# Heavy and light chain mutations in an Fv against an Arm DNA-binding domain

An arginine juts from a strand of the target, an Arm DNA-binding domain-containing protein from Gammaproteobacteria, and the starting antibody Fv surrounds it with acidic side chains. Tyrosines and more basic residues lie nearby.

Target: MAIKKKITNTSIKQLTIEDGRLNDTEISGFHARISPKGAIKYYFYYRLNGKQRNYLIGSVDSMTPAQARDLAKEKAGLVASGVDVQTQRAEERKAEGRR

Starting Fv: VH: EVQLVESGGGLVQPGGSLRLSCAASGFTISDSDMNWVRQAPGKGLEWVGEIESKSYSSTTHYAESVKGRFTISRDDSKNSLYLQMNSLKTEDTAVYYCARILELEDYLYGRGGEPAPWGQGTTVTVSS VL: DIVMTQTPLSLSVTPGQPASISCKSSQSLDPDDGVILLNWVLQKPGQSPQRLIYENSKRASGVPDRFSGSGSGTDFTLKISRVEAEDVGVYYCMQNTDLVTFGQGTKLEIK

The predicted pose of the binder on its target:
């Protein structure tokens, strides 16, 4: 069952495995998911050119809700400009691996 | 209760045009992505194209085989979906279905159990 | 486009016996931390298609529990634990990770 609430330190702490997901009320597509083992990660859902993607932003262990929101906003801006941020990240990994 | 009904199929010569309609009831089609799928005689299902919900500016996407010849539109006041087919080819002969196909956003919000209806289909035959 | 390849294309099954249909995608459908957008659709003789399985493993409303879906990556399977006469038809796997594509279909017949 998904919850619709602003993603904050408080709402993240309240997220349970039974809840599954926490959907941000401010940035469309920004959400957090909790795994069966209790790990919580931040994501940005977007559509571009008929494709649907759920972009991993980061873990709650490595960033605050505010940091995750800023990254989500940045990625939302790039997608609005026509950039497929998922493909861009994959191409960057390819370029690094060739070196 | 949730229903899609296609109409407008028929016999047309190559190079001709035809407009298909799909009337929706039991849900508001502008709130969801709507799709056209076709099935040539004795063949499998082939996606033709989609129109995205009003929330995504009703953007359209098409299979390469029909791009430039087919146009999908929606009339919100009639709760109806349309497929305008131009420059028809014999390869376009098929039963045409309209369908609601749920997308990632529906599943992320726990709506995967919502109805995903298909219409009964309308037959288009392109033959000289 | 993501190409979906089904095997077998045809099955003949004695009633009460299990059936298994394989679907292979040309690209991984594993989510980048989302859901697996793999569906199974059944077209019974003389009828329009209907959704059977969504999210890889979830049964649509009214679908008997003898139907199960599983898989990950590029390999997906639909299983029918005990085939019944009403199960005849053509089964399609379908993905909508990108633009929608279908497998070729698997025709299930009794005997």

That arginine is target R47; numbering runs sequentially along each chain rather than by an antibody scheme. All structures and binding effects here come from computation, not measurement. Each variant is built on and compared with the incumbent, the best design so far.

## Heavy Y56H/L108I

In this model, heavy Y56H/L108I appears to leave binding no better or worse. Heavy H56 still lies against target R47 and adds a hydrogen bond to it, while heavy I108 keeps the leucine's contacts. Light T97 and D98 lose their bonds to target R53, possibly offsetting the gain. The start remains the incumbent.

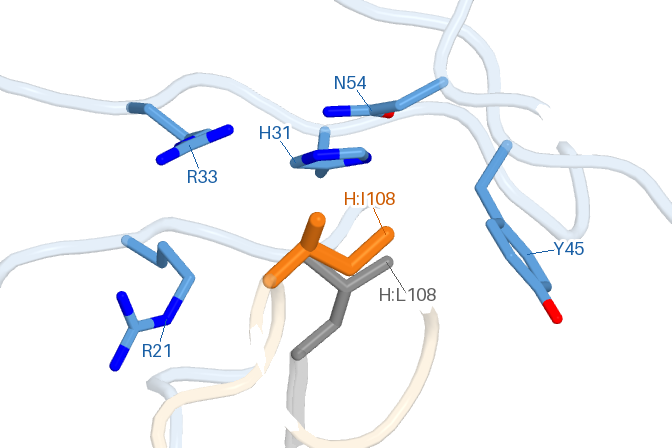
Heavy L108I, old side chain gray and new orange, with target R21, H31, R33, Y45 and N54 in blue. Throughout, dashed lines are the polar contacts of just the one model drawn; only those that persist from model to model count as bonds in the text.

## Heavy D33W

If I had to sum up the prediction for heavy D33W in a word, it'd be worse. The aspartate forms a salt bridge with target R47, which a bulky, neutral tryptophan cannot replace. That explanation is an inference, since the variant has no reliable pose.

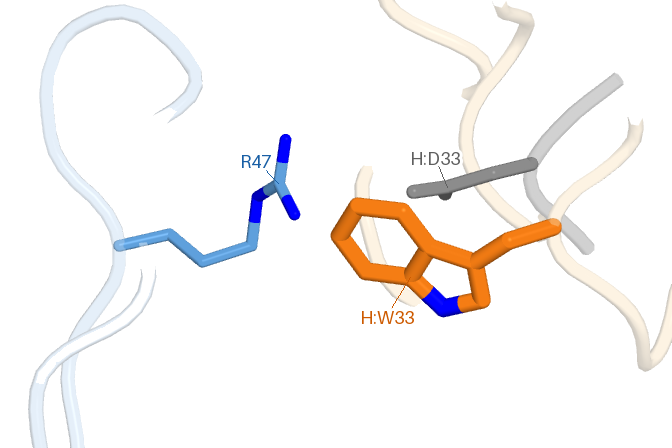
Heavy D33W beside target R47.

## Light D32I/D33V

Light D32I/D33V is likely a setback. In the incumbent, light D32 rests on target Q86, and light D33 on target Y43 and L56. Branched hydrophobic residues may suit this loop poorly, but the variant cannot be placed confidently, and neither mutation is isolated.

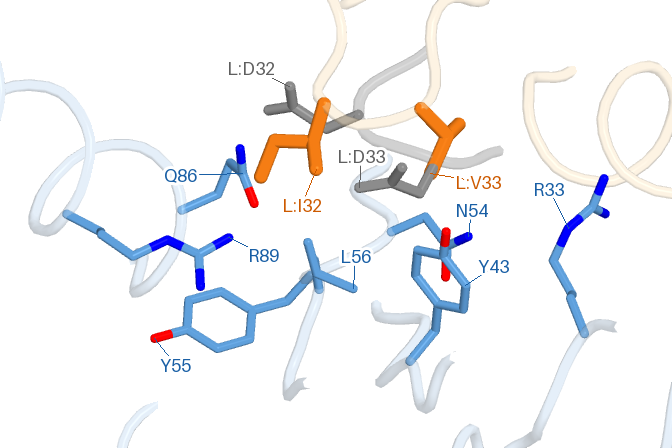
Light D32I/D33V near target Y43, L56, Q86 and R89.

## Heavy L108I/G113Y

For heavy L108I/G113Y, the computed call is neutral. Heavy I108 stays on target Y45, trades target N54 for H31, and moves its backbone hydrogen bond from target R21 to N23. Heavy position 113 makes no steady contact as either residue.

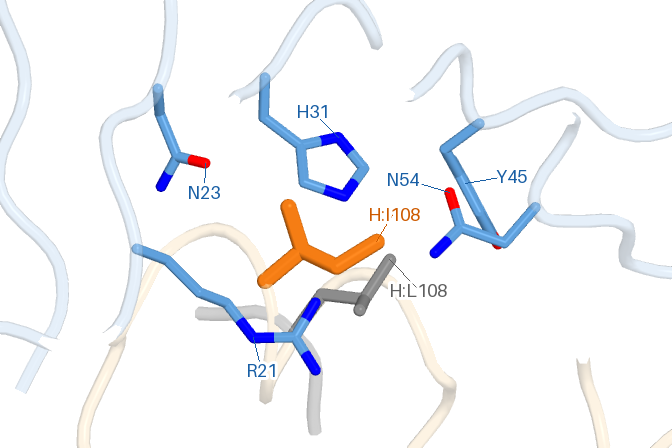
Heavy L108I with target R21, N23, H31, Y45 and N54.

## Heavy L104Q, light L99Y

Heavy L104Q with light L99Y appears to weaken modelled binding. Heavy L104 lies across target Y45, Q52 and R53, and light L99 touches target G50. Glutamine may cover that patch less well, but without a trustworthy pose I can't apportion blame.

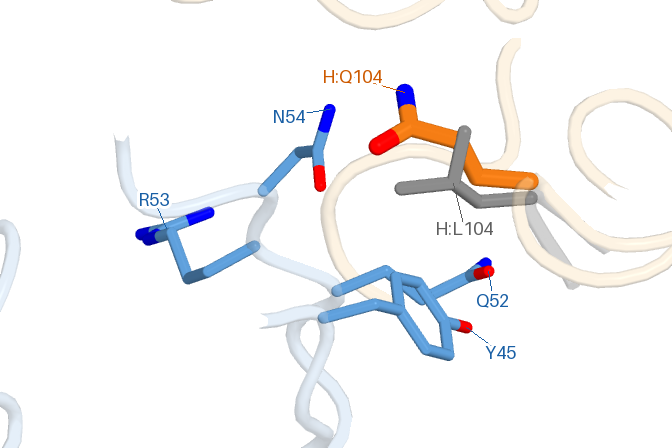
Heavy L104Q among target Y45, Q52, R53 and N54.

## Heavy E105D

In a word, the prediction for heavy E105D is neutral. The shorter acid keeps its contact with target Y45 but loses the salt bridge to target R47. That bridge looks dispensable, perhaps because heavy D33 and E52 already pair with the arginine.

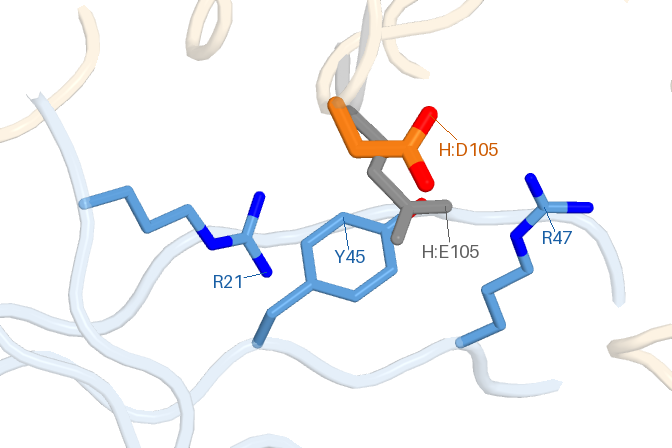
Heavy E105D near target R21, Y45 and R47, with the old binder laid onto the new pose.

## Light D33M/G34L

Light D33M/G34L is likely a wash. Light position 33 shifts from target Y43 and L56 to N54, while light L34 reaches target R33 and Y43, where glycine had no steady contact. The packing seems mostly redistributed.

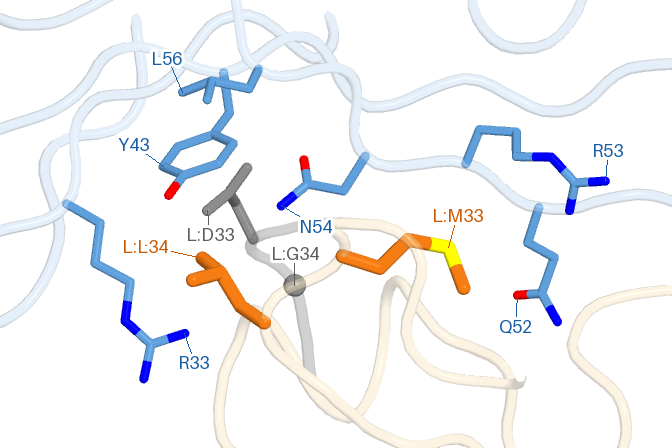
Light D33M/G34L with target R33, Y43, N54 and L56.

## Heavy L108V

Evaluated for its predicted effect on binding, heavy L108V comes out neutral. The smaller valine keeps the backbone hydrogen bond to target R21 and the contact with N54, exchanging target Y45 for H31. This position seems to accept several aliphatic shapes.

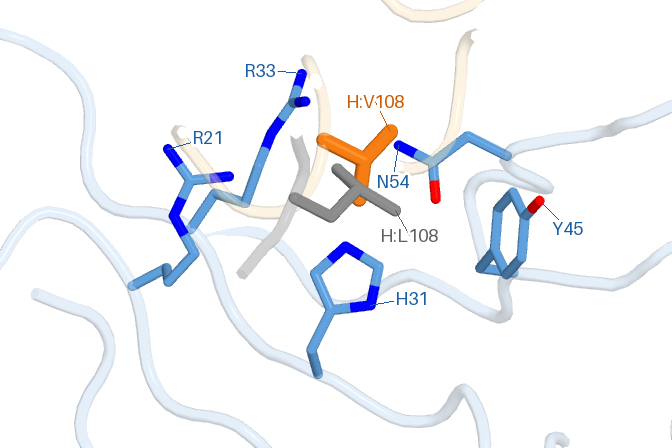
Heavy L108V near target R21, H31, Y45 and N54.

## Light G34Y/L99Y

Light G34Y/L99Y appears to leave modelled binding about where it was. Light Y34 only grazes target R33 and Y43. Light Y99 keeps the contact with target G50, spreads onto N49 and hydrogen-bonds to its backbone. Tolerance of this tyrosine hints that heavy L104Q caused the earlier setback, though the pairings differ.

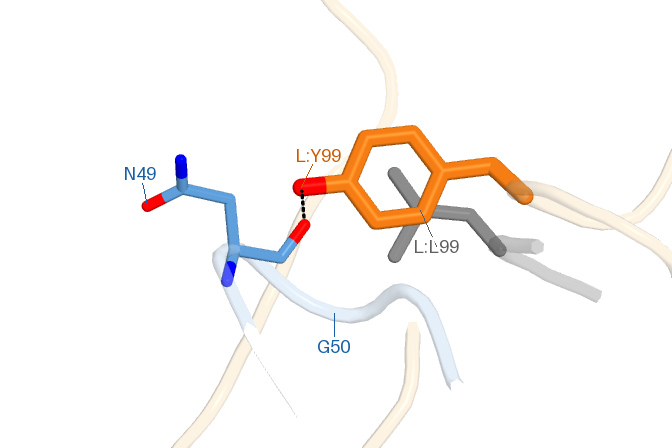
Light L99Y beside target N49 and G50.

## Heavy Y56L

My one-word summary of the heavy Y56L prediction is worse. Tyrosine lies against target R47, and the leucine variant has no dependable pose. Since histidine was tolerated here, I infer that a flat ring suits arginine's planar guanidinium better than an aliphatic chain does.

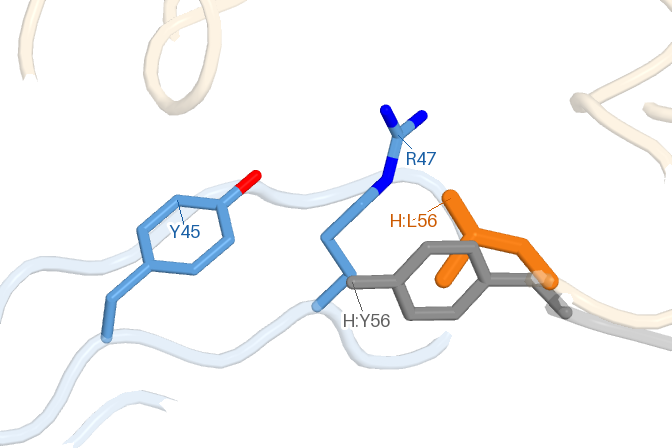
Heavy Y56L with target Y45 and R47.

## Heavy L104Y, light D33Y

Heavy L104Y with light D33Y is likely a wash, so the start is still the incumbent. Heavy Y104 stays on target Y45 but exchanges packing against target Q52 and R53 for hydrogen bonds to Q52 and N54. Light Y33 touches target Y43 and L56, as the aspartate did.

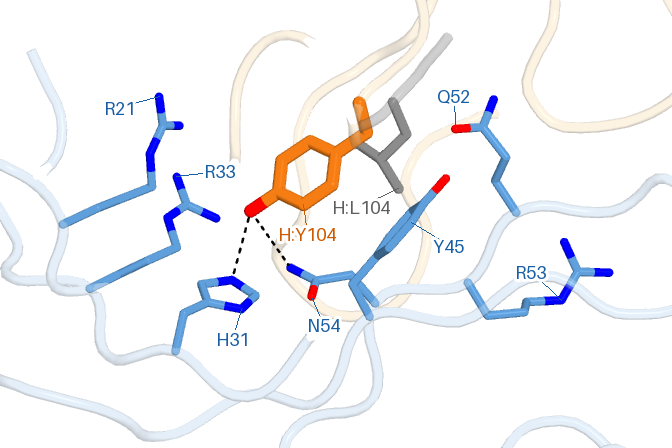
Heavy L104Y among target Y45, Q52, R53 and N54.

## Heavy Y109S

For heavy Y109S, the computed call is favorable, and this variant becomes the incumbent. Tyrosine rested on target N23, whereas serine hydrogen-bonds to target R21. Light D32 gains packing and a hydrogen bond at target L56, and light D33 reaches target N54, although heavy E105 loses its bridge to target R47. The smaller residue may let the Fv settle differently.

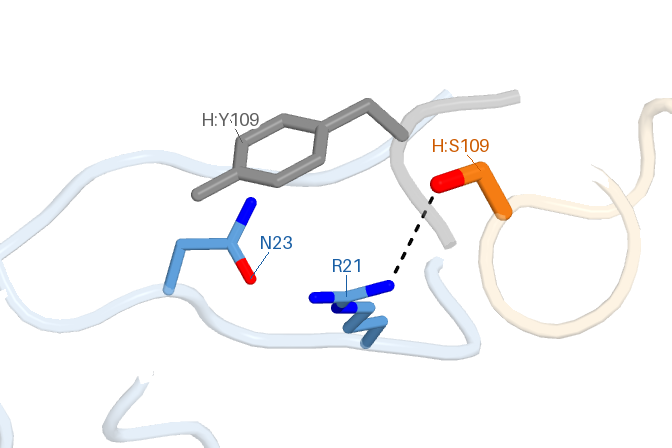
Heavy Y109S beside target R21 and N23.

## Heavy E103S/L104R

In this model, heavy E103S/L104R appears to leave the Fv far better at binding, and both mutations join Y109S in the incumbent. Heavy position 103 leaves target Q52 to hydrogen-bond with target R47. Heavy R104 retains the leucine's contacts with target Y45, Q52 and R53 and adds a hydrogen bond to the Q52 backbone. Light D33 also gains a backbone hydrogen bond to target R33.

Arginine plausibly suits this basic surface because its long stem packs while its tip reaches a backbone carbonyl. Neither mutation can take the credit alone.

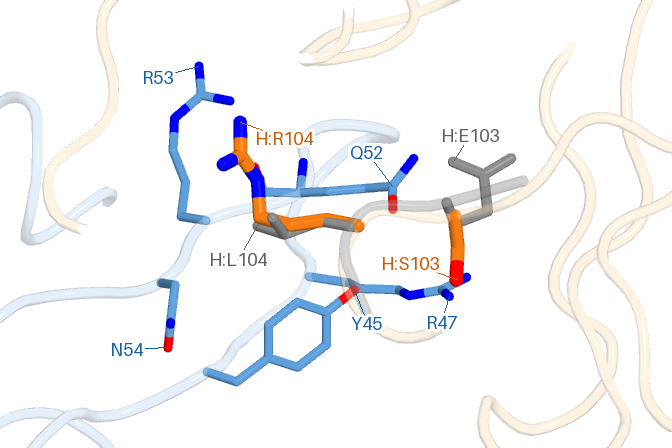
Heavy E103S/L104R with target Y45, R47, Q52 and R53.

## Light D33N

Summed up briefly, the prediction for light D33N is far worse. Asparagine still touches target Y43 and N54, but the hydrogen bonds to target R33 and N54 disappear. Neighboring light D32 loses its packing on target L56 and its salt bridge to R89, and heavy L108 leaves target Y45. With size nearly unchanged, charge or hydrogen-bonding pattern is the probable cause.

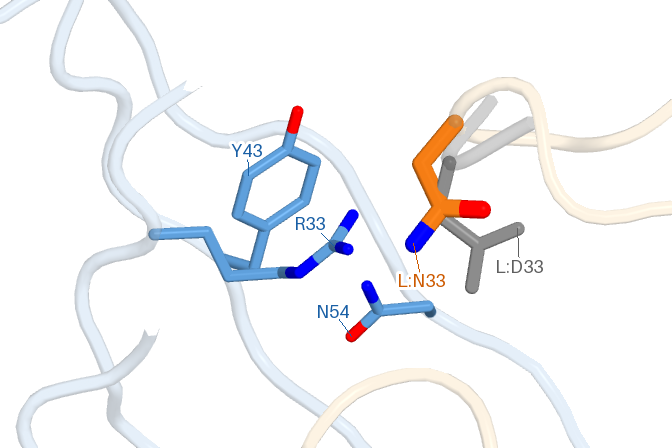
Light D33N near target R33, Y43 and N54.

## Light D33E

Light D33E is likely a major setback. Glutamate keeps the charge but retains only the contact with target Y43, so length seems to matter too. Methionine and tyrosine were tolerated here in earlier paired variants, suggesting that the need for aspartate comes with the incumbent's new hydrogen bonds.

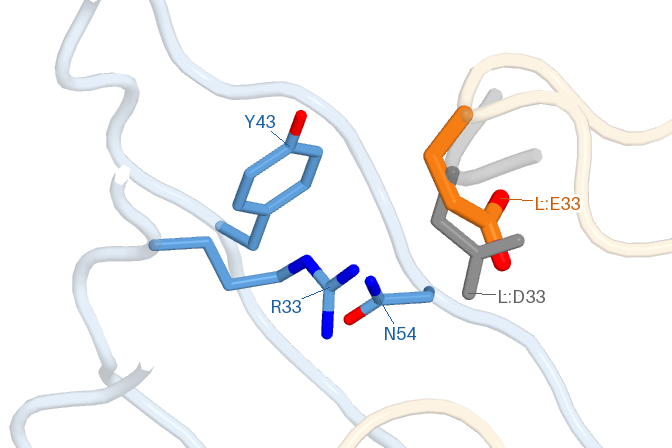
Light D33E near target R33, Y43 and N54.

## Heavy S103H, light L99N

For heavy S103H with light L99N, the computed call is strongly unfavorable. Heavy H103 keeps the hydrogen bond to target R47 and presses on R47 and Q52, while heavy R104 loses its added bond to the target Q52 backbone and its packing on R53. Light N99 merely brushes target G50, where leucine packed. Crowding by histidine, lost leucine packing or both could be responsible.

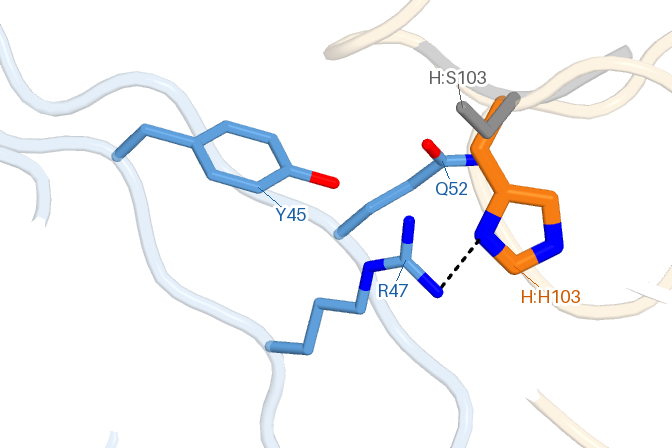
Heavy S103H with target Y45, R47 and Q52.

## Heavy S109E, light D98E

Heavy S109E with light D98E appears to make modelled binding no better or worse, so neither is kept. Heavy S109 has only a faint contact with target R21 in the incumbent, and glutamate hydrogen-bonds to target N23 instead. Light E98 preserves the aspartate's contact with target K51 and its salt bridge to R53.

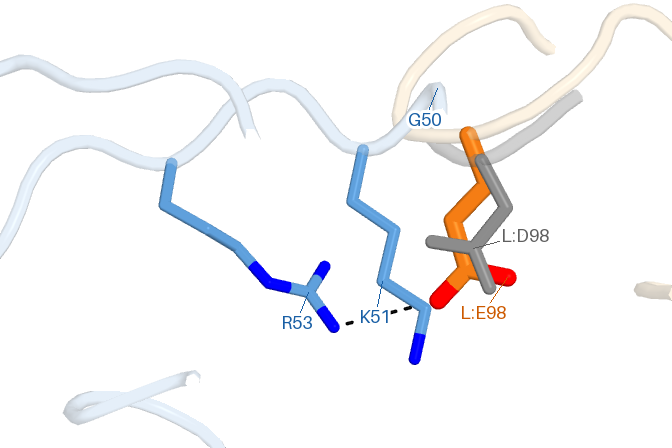
Light D98E beside target G50, K51 and R53.

## Heavy E103S/L104R/Y109S and what the target wants

The best design overall carries heavy E103S/L104R/Y109S and an unchanged light chain. It is predicted to bind far better than the start, with moderate confidence in the interface.

Final Fv: VH: EVQLVESGGGLVQPGGSLRLSCAASGFTISDSDMNWVRQAPGKGLEWVGEIESKSYSSTTHYAESVKGRFTISRDDSKNSLYLQMNSLKTEDTAVYYCARILSREDYLSGRGGEPAPWGQGTTVTVSS VL: DIVMTQTPLSLSVTPGQPASISCKSSQSLDPDDGVILLNWVLQKPGQSPQRLIYENSKRASGVPDRFSGSGSGTDFTLKISRVEAEDVGVYYCMQNTDLVTFGQGTKLEIK

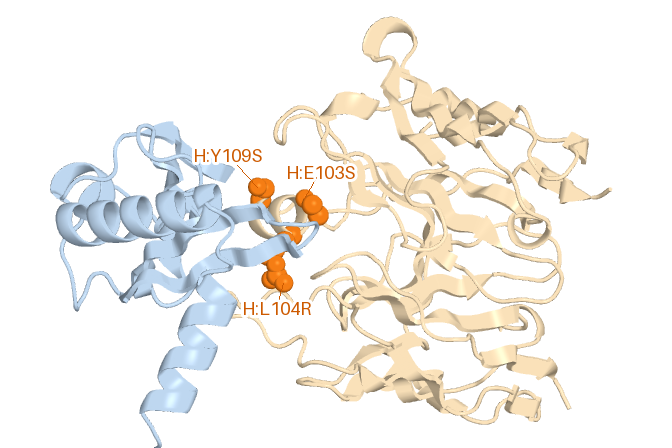
The final complex, target pale blue and binder pale orange, with the heavy E103S/L104R/Y109S side chains as orange spheres.

Around target R47, the predictions favor an acid at heavy 33, accompanied by heavy E52, and a flat ring at heavy 56. In the heavy CDR3, they favor serine at 103 paired with arginine at 104, which spans target Y45, Q52 and R53, and serine over tyrosine at 109. With those in place, light 33 is best left as aspartate, facing target R33, Y43 and N54.

There is more latitude elsewhere: either acid serves at heavy 105 or light 98, and leucine, isoleucine or valine at heavy 108, in the backgrounds tried. The predictions argue against tryptophan at heavy 33, leucine at heavy 56, branched hydrophobic residues at light 32 and 33 together, and even conservative swaps at light 33 in the final design. They also disfavor heavy L104Q with light L99Y, and heavy S103H with light L99N.